A protein surface made mostly of loops gives a binder an awkward mixture to match: exposed backbone groups that need hydrogen-bond partners, nonpolar patches of alanine, proline, valine and methionine, and few charges. That is the problem at this site on a CopG family transcriptional regulator from Pseudomonadota, the target of a 70-residue minibinder. Every structure and binding outcome here comes from prediction rather than measurement.

Target sequence: MKTLIFSMALLTAASGVYAAEKSVTVYHDPNCGCCTGWVQHMRDAGYSVNAIRTADMSAIKQKLKVPAALASCHTAVVDDTGQIVEGHVPASVVDKLITKRSVTGVAAPGMPANSPGMGPMDGNLVTVDFSGQPFSRD

Starting binder: QYYFNANGFQDKNGKVFFENLKGMDRKAQIEIVAQTLRSYKEYQKKGMDDPYPWASYEELEKYYEELKKQ

Predicted structure:
């Protein structure tokens, strides 16, 4: 009598999975080319990024309560926390934001030339939280 | 109404920009304007003669100097 006990294949689905907290949804104007660089910067840092083409960025910024003085080219939401990331914010700053749940959002206002996706960072990139306080310098 | 800064998503009314900026902490205002002045120069080097049409370099510089006096 042949006893074929094939031990079950250990399907160790030890897939490298992204943690849910490292996922963002970004809204951008279809004609904005600068978002591609920022999206890649975030993905290189381990973020899952959903990019949504949006014809009316003004309506998105109003709904998400982005302060007008802080407005930038694109607006992202941290999927797990609902916190807002406005513009070319470095991934390290998004990591910091997630640890500070009382902060509703952070911005790199405008499109600073030393921001990810616009040019090389130089230790002088300032970000500001949505209450108007300095948040980081990278 | 929106105008081109490096991406075309800011209000063209420079007056509204400075009014909104005044609502922030003064240290943040100083840093934001200083960063904007540096970016202005960098974008000009890349061939953008008027990278921020809502405010001239001179207007930004005057605002920066007034902030630093306070």
């Amino acid at each position: 009598m042949k006893t074929l006990i094939f031990s079950m294949a250990l399907l160790t689905a030890a897939s490298g999975v992204y943690a849910a907290e490292k996922s963002v949804t970004v809204y951008h104007d279809p004609n904005c080319g600068c978002c591609t660089g920022w999206v890649q910067h975030m993905r290189d840092a381990g973020y899952s990024v959903n990019a949504i083409r949006t014809a009316d960025m003004s309506a998105i910024k109003q709904k998400l309560k982005v302060p007008a003085a802080l407005a930038s080219c694109h607006t992202a939401v941290v999927d797990d926390t609902g916190q807002i990331v406005e513009g070319h914010v470095p991934a390290s700053v998004v990591d910091k934001l997630i640890t500070k749940r009382s902060v509703t959002g952070v911005a790199a206002p405008g499109m600073p030339a030393n921001s990810p996706g616009m040019g090389p960072m130089d230790g002088n990139l300032v970000t500001v939280d949505f209450s108007g306080q300095p948040f980081s310098r990278d | 109404q929106y105008y081109f800064n490096a991406n075309g998503f800011q209000d063209k009314n420079g007056k509204v920009f400075f009014e909104n900026l005044k609502g922030m902490d003064r240290k943040a205002q100083i840093e934001i304007v200083a960063q904007t002045l540096r970016s202005y120069k960098e974008y000009q080097k890349k061939g953008m003669d008027d990278p921020y049409p809502w405010a001239s370099y001179e207007e930004l510089e005057k605002y920066y100097e007034e902030l630093k006096k306070q």

At the start, the binder's second helix supplies most of the interface, lying across the target loop from Pro109 to Met118 and the strand residues Val126 and Val128. Each variant is built from the best design so far, called the parent sequence, and compared with it.

For the Asn5Ser, Glu31Leu, Ser39Ile variant, predicted affinity falls relative to the parent sequence. The variant has no reliable bound position, so only the old contacts offer clues. Leucine cannot keep binder Glu31's salt bridge to target Arg137, and isoleucine lacks the hydroxyl with which binder Ser39 bonds to the backbone of target Ala113. Either loss could contribute.

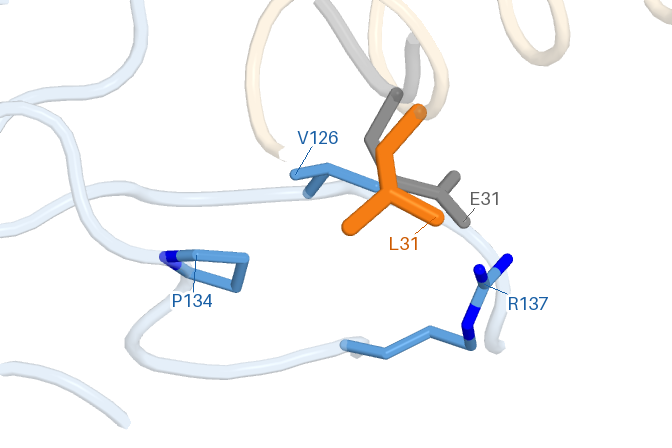
Glu31Leu is shown beside target Val126, Pro134 and Arg137, with the old side chain gray, the new one orange and the target residues blue. In every panel, a dashed line is a polar contact in that particular model; the text goes by what most predictions agree on, which may be fewer bonds.

Against the parent sequence, Met24Val likely wins on predicted binding. From the loop before the second helix, the binder's methionine reaches target Ala69, Leu70 and Gly132, whereas valine keeps only Gly132. The binder shifts, and its Lys27 and Gln35 lose contact with target Pro134 and Val126, respectively. Its Arg38 also moves away from the like charge of target Arg137, so the shorter side chain may permit a more comfortable overall fit. Val24 is carried forward.

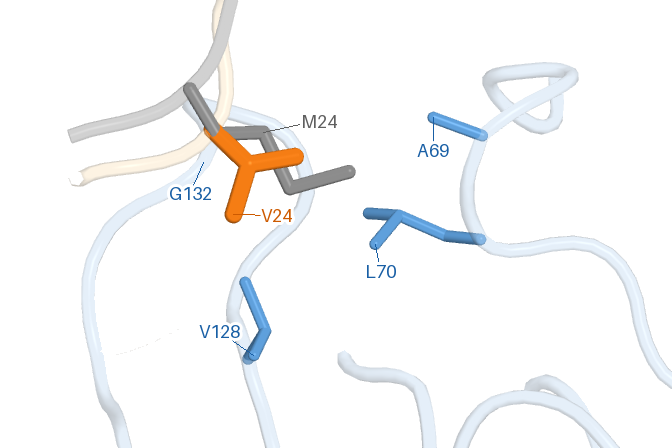
Met24Val is shown with target Ala69, Leu70, Val128 and Gly132.

The Ala6Ser, Val24Lys, Gln35Arg variant is assessed next, and its modelled binding is far weaker than the parent's. No dependable complex emerges. In the parent, binder Val24 rests against target Gly132 and binder Gln35 against target Pro112. Long, positively charged side chains may suit neither uncharged spot, although the changes cannot be judged separately.

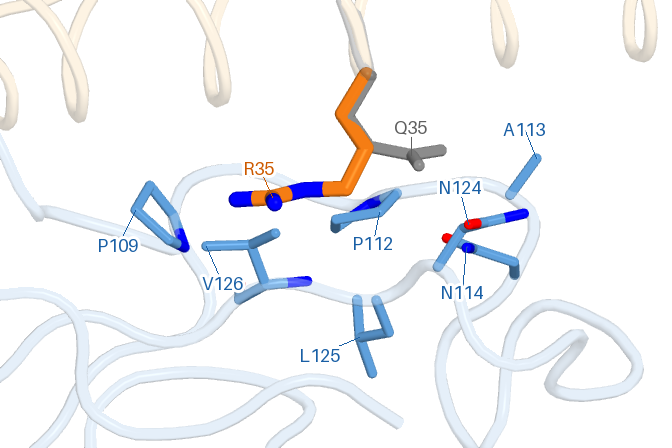
Gln35Arg is laid onto the parent's pose near target Pro109, Pro112, Asn124 and Val126.

With Glu31Gln, Gln35Ala and Ser39Val, expected affinity drops sharply from that of the parent sequence, and the binder cannot be placed with confidence. Each change removes something from the second helix: the charge that pairs with target Arg137, the reach toward target Pro112, and the hydroxyl that bonds to target Ala113. Their individual costs are unknown.

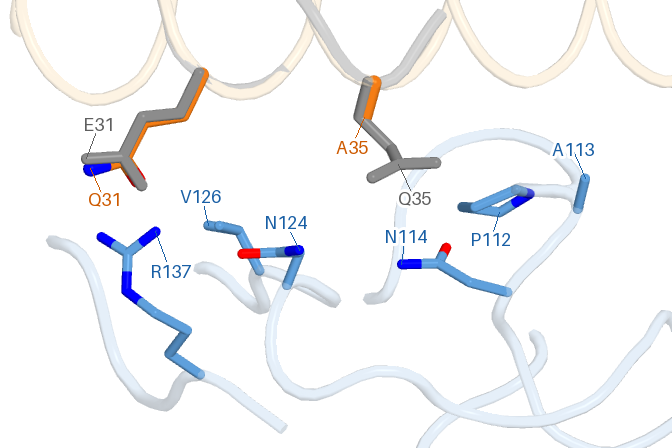
Gln35Ala and Glu31Gln are overlaid on the parent's pose with target Pro112, Val126 and Arg137.

Set against the parent sequence, the combination of Ala6Ser, Lys22Gln and Gln35Arg is predicted to lose heavily on binding. Its bound arrangement is uncertain. Binder Val24 is intact this time, and binder Lys22 has no lasting target contact to lose. Suspicion therefore falls on the arginine beside target Pro112, or on the serine replacing an alanine that grazes target Pro109, Gly110 and Met111.

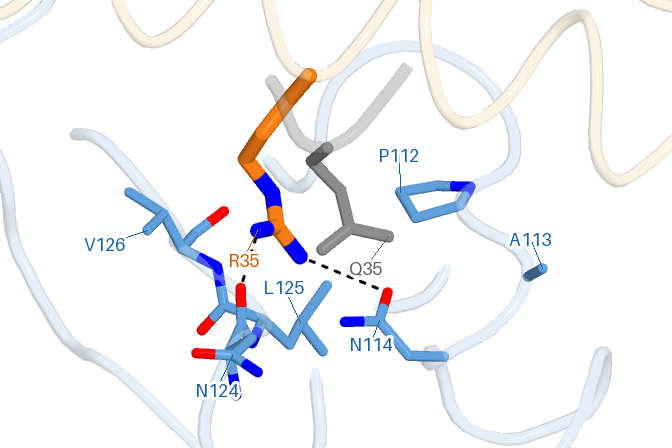
Gln35Arg is shown with target Pro112, Ala113, Asn114 and Asn124 through Val126.

For Tyr43Trp alone, computed binding is much weaker than that of the parent sequence. The binder's tyrosine lies against target Ala113 and Met118 and hydrogen-bonds to the target backbone at Met111 and Ala113. Tryptophan preserves the nonpolar contacts but loses the hydrogen bonds, and binder Arg38 returns to the vicinity of target Arg137. This suggests that an aromatic ring is not enough, and that the hydroxyl helps anchor the helix to the target loop.

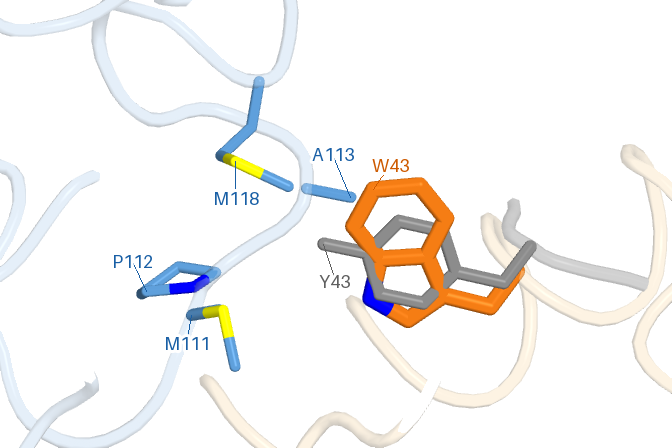
Tyr43Trp is shown with target Met111, Pro112, Ala113 and Met118.

For the Val24Gly, Glu31Tyr, Gln35Met variant, predicted affinity falls far below the parent's, with no trustworthy structure to inspect. Glycine removes the side chain next to target Gly132 and may loosen the binder's loop. Tyrosine cannot form a salt bridge with target Arg137, and methionine offers target Pro112 a similar length to glutamine without the polar amide.

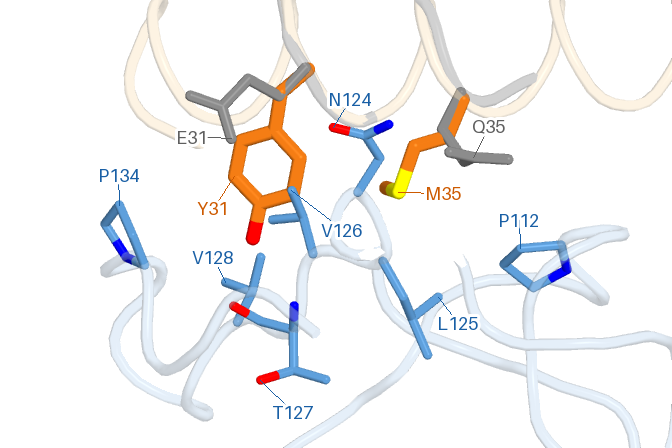
Gln35Met and Glu31Tyr are placed on the parent's pose among target Pro112, Val126, Val128 and Pro134.

Against the parent sequence, the Glu19Pro, Ala28Ser, Gln35Arg variant likely loses by a wide margin on modelled binding. Its position on the target is unresolved. Binder Glu19 makes no steady contact, but proline could disrupt the first helix. Serine adds polarity where binder Ala28 meets target Pro134, so the arginine is again only one of several possible causes.

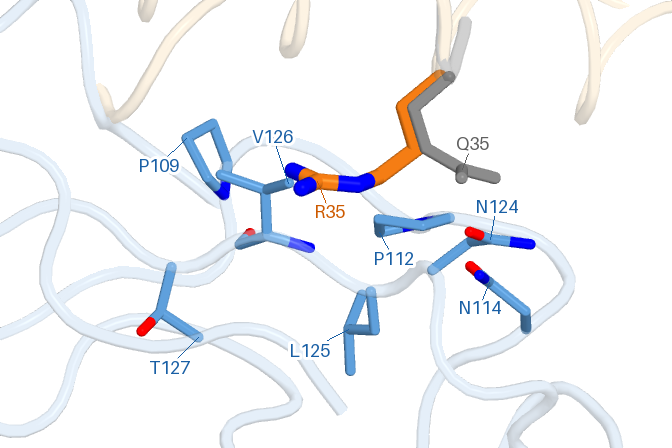
Gln35Arg is superimposed on the parent's pose beside target Pro109, Pro112, Asn114 and Val126.

When Gln35Phe is assessed by itself, its expected binding is far weaker than the parent's. The glutamine contacts target Pro112, and although aromatic rings often stack well on proline, this variant yields no credible complex. Variants carrying arginine, alanine or methionine here also fare badly, so bulk alone is an unlikely explanation. The position may need a neutral, hydrogen-bonding side chain of glutamine's length.

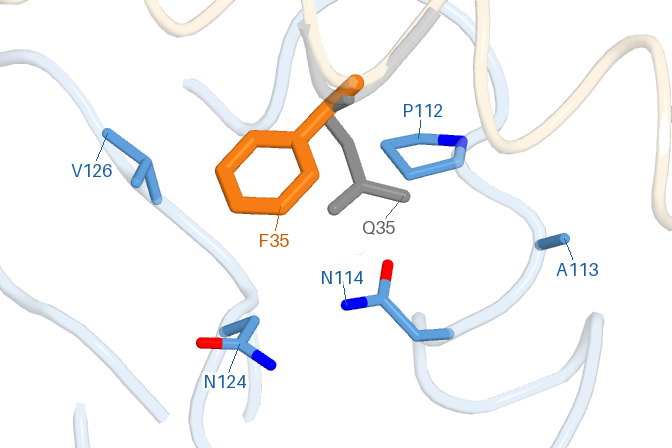
Gln35Phe is laid onto the parent's pose with target Pro112, Ala113, Asn114, Asn124 and Val126.

With Glu31Gln, Gln35Thr and Tyr43Leu, computed affinity declines steeply relative to the parent sequence. No bound geometry is well supported. The variant gives up the charge facing target Arg137, shortens the side chain at target Pro112, and removes the hydroxyl that bonds to target Met111 and Ala113. The result agrees with the single changes at binder positions 35 and 43, without showing how much Glu31 matters.

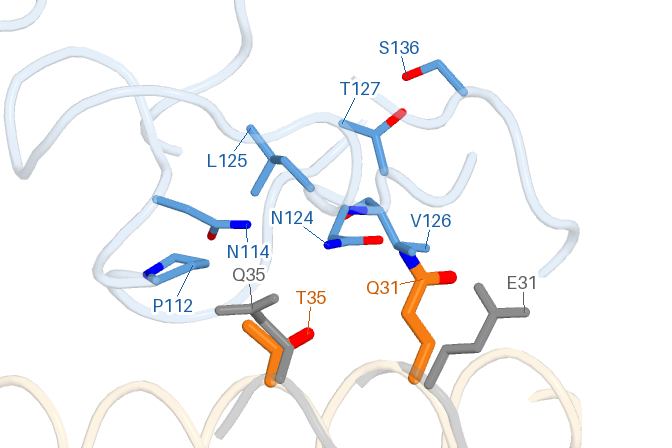
Gln35Thr and Glu31Gln are overlaid on the parent's pose near target Pro112, Asn124, Val126 and Ser136.

Compared with the parent sequence, the Gly8Ala, Asp11Phe, Asp25Ser variant is predicted to win on binding. Binder Ser25 keeps the backbone-to-backbone hydrogen bond with target Gly132 and adds a side-chain bond to that backbone, while giving up aspartate's contacts with target Gln133 and Pro134. At previously unengaged binder positions, Ala8 brushes target Ser72 and Cys73, and Phe11 brushes target Ala68. The binder also shifts, bringing its Phe9 onto target Ser72 and Met111 and its Gln10 onto target Ser58. Both the added bond and a more nonpolar N-terminal loop may help, and all three changes are kept.

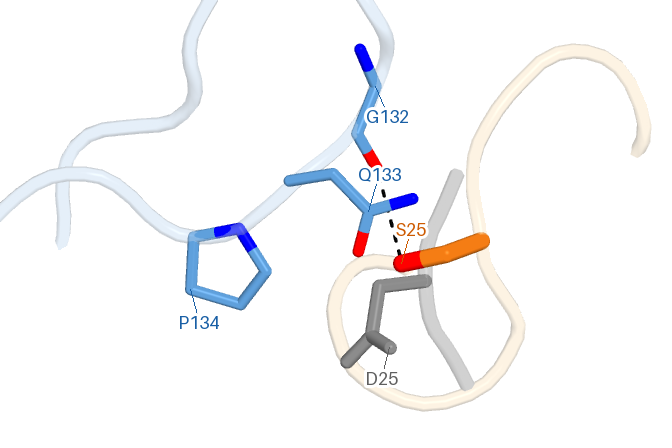
Asp25Ser is shown with target Gly132, Gln133 and Pro134.

The Asn20Leu, Ser39Trp, Glu42Ile variant has far weaker modelled binding than its parent and no convincing placement. In the parent, binder Asn20 contacts target Ala68, and binder Glu42 contacts target Ala113. Binder Ser39 fits against target Pro112 and Ala113 and bonds to the latter's backbone. Tryptophan plausibly crowds this close approach, though the other changes may share the cost.

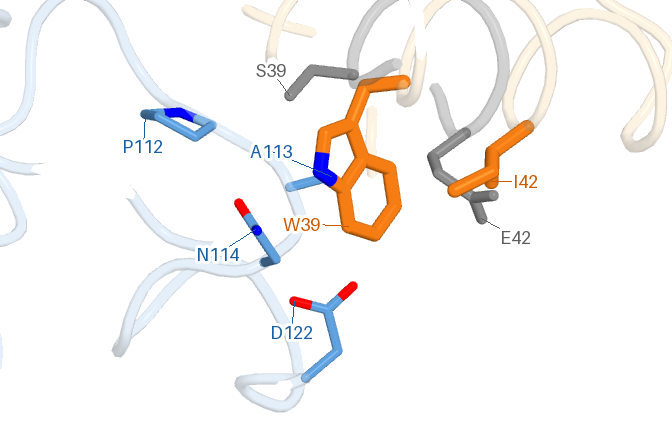
Ser39Trp and Glu42Ile are shown with target Pro112, Ala113, Asn114 and Asp122.

For the Phe11Asp, Asn20Glu, Val24Met variant, predicted affinity falls relative to the parent sequence. Binder Glu20 reaches target Ala69 as well as Ala68, while binder Met24 keeps target Leu70 and Gly132 but loses Ala69. Binder Asp11 makes no steady contact, and its loop lets go elsewhere: Phe4 and Phe9 leave target Met111, and Gln10 leaves target Ser58. Those losses may outweigh gains such as a hydrogen bond from binder Tyr52 to the backbone of target Gly110.

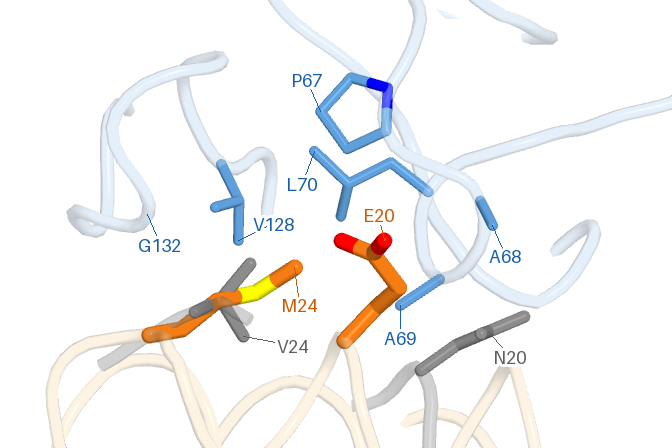
Val24Met and Asn20Glu are shown with target Ala68, Ala69, Leu70 and Gly132.

Against the parent sequence, Asn20Glu with Asp49Lys and Asp50Glu likely wins on computed binding. The longer glutamate again spans target Ala68 and Ala69, now with binder Phe11 and Val24 in place. Some contacts lapse, including that of binder Val24 with target Ala69. Binder positions 49 and 50 have no steady target contact before or after, which makes Glu20 the visible candidate, but altered overall charge or loop shape could also contribute. The three changes are carried forward together.

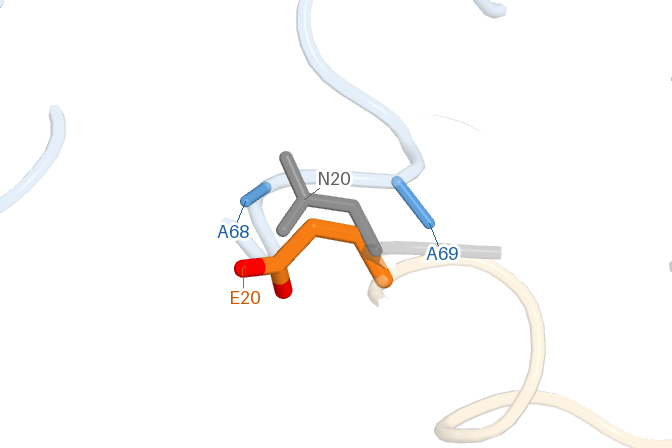
Asn20Glu is shown with target Ala68 and Ala69.

The Asn5Thr, Phe9Tyr, Phe11Trp variant is assessed against this parent, and its expected binding is weaker. In the parent, binder Asn5 hydrogen-bonds to target Asp29, and binder Phe11 lies on target Ala68. Binder Phe9 nestles among target Ala71, Ser72, Cys73, Gly110 and Met111. None of the replacements holds a steady contact, and the binder shifts, pulling its Glu20 off the target alanines. The loop's fit may be too close even for chemically similar substitutes.

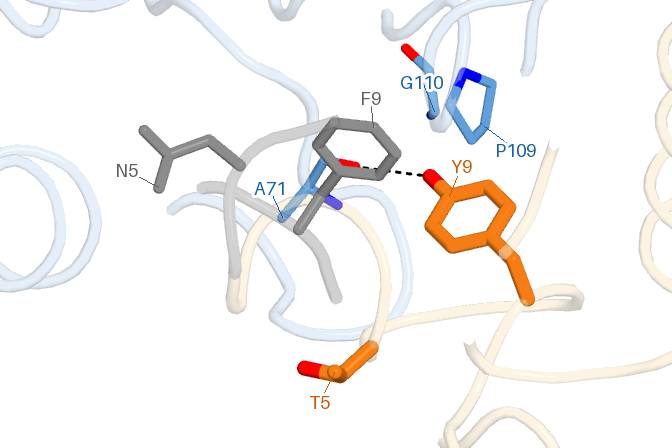
Phe9Tyr and Asn5Thr are shown with target Ala71, Pro109 and Gly110, with the parent binder laid onto the variant's pose.

With Tyr2Phe, Tyr3Phe and Glu20Asp, modelled affinity drops below the parent's. Binder Phe2 settles on target Met111 and Met118, and binder position 3 trades a light touch on target Asn31 and Cys32 for one on Met111. The shorter binder Asp20 only skims target Ala68 and Ala69. As the binder shifts, its Phe9 loses target Gly110 and Met111, and its Val24 loses target Gly132. Reduced reach or competition between rings for target Met111 could explain the result.

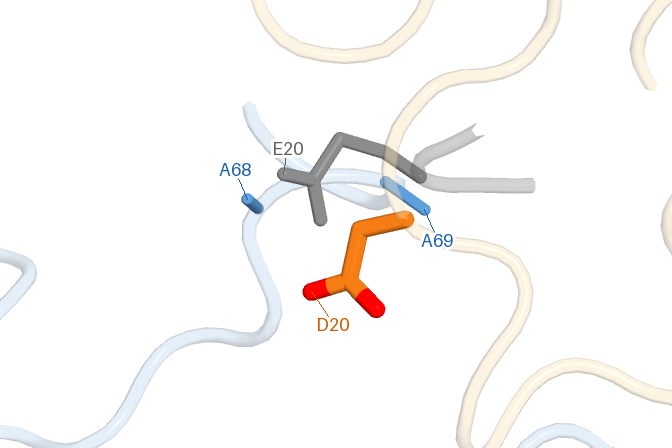
Glu20Asp is shown with target Ala68 and Ala69.

Against the parent sequence, the Arg26Tyr, Thr36Met, Ala55Ile variant likely ties on predicted binding. None of these binder positions engages the target steadily in either design, which probably explains why such different side chains are tolerated. The parent is retained.

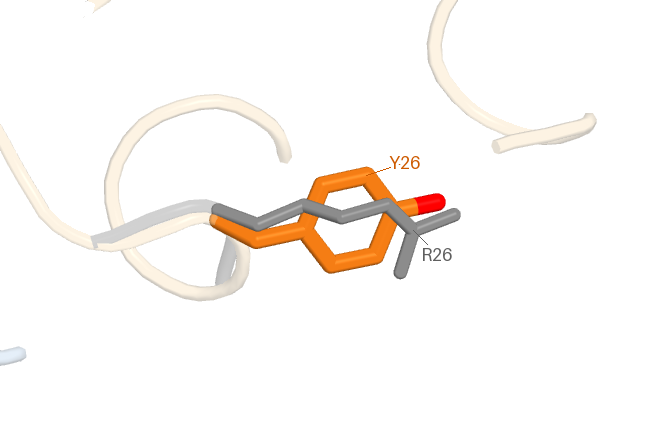
Arg26Tyr is shown with no target residue close enough to draw.

The best design overall is the Asn20Glu, Asp49Lys, Asp50Glu variant, which also inherits Met24Val, Gly8Ala, Asp11Phe and Asp25Ser. Its predicted binding is far better than the starting binder's, and its interface is modelled with confidence.

Final binder: QYYFNANAFQFKNGKVFFEELKGVSRKAQIEIVAQTLRSYKEYQKKGMKEPYPWASYEELEKYYEELKKQ

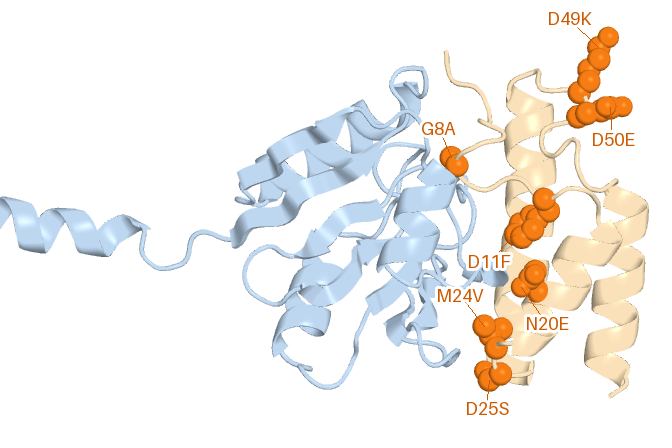
The whole final complex is shown with the target pale blue, the binder pale orange and the side chains that differ from the start as orange spheres.

The predictions favor a second helix that combines nonpolar contact with hydrogen bonds to the target's backbone. The clearest evidence is for binder Gln35, whose amide bonds to target Val126 in the final complex, and binder Tyr43, whose hydroxyl bonds to target Met111. Combined changes also suggest keeping the binder's small Ser39 beside target Ala113 and its acidic Glu31 opposite target Arg137, while its Ala28 and Ile32 cover target Val128.

Elsewhere on the binder, the predictions favor compact valine at position 24. With less certainty about individual contributions, they also favor Ser25 bonding to target Gly132, Glu20 reaching target Ala68 and Ala69, and an N-terminal loop held by Asn5, Phe9 and Phe11. They argue against swapping the helix's hydrogen-bonding groups for nonpolar bulk, placing long positive side chains at positions 24 and 35, and enlarging the rings at positions 9 and 11.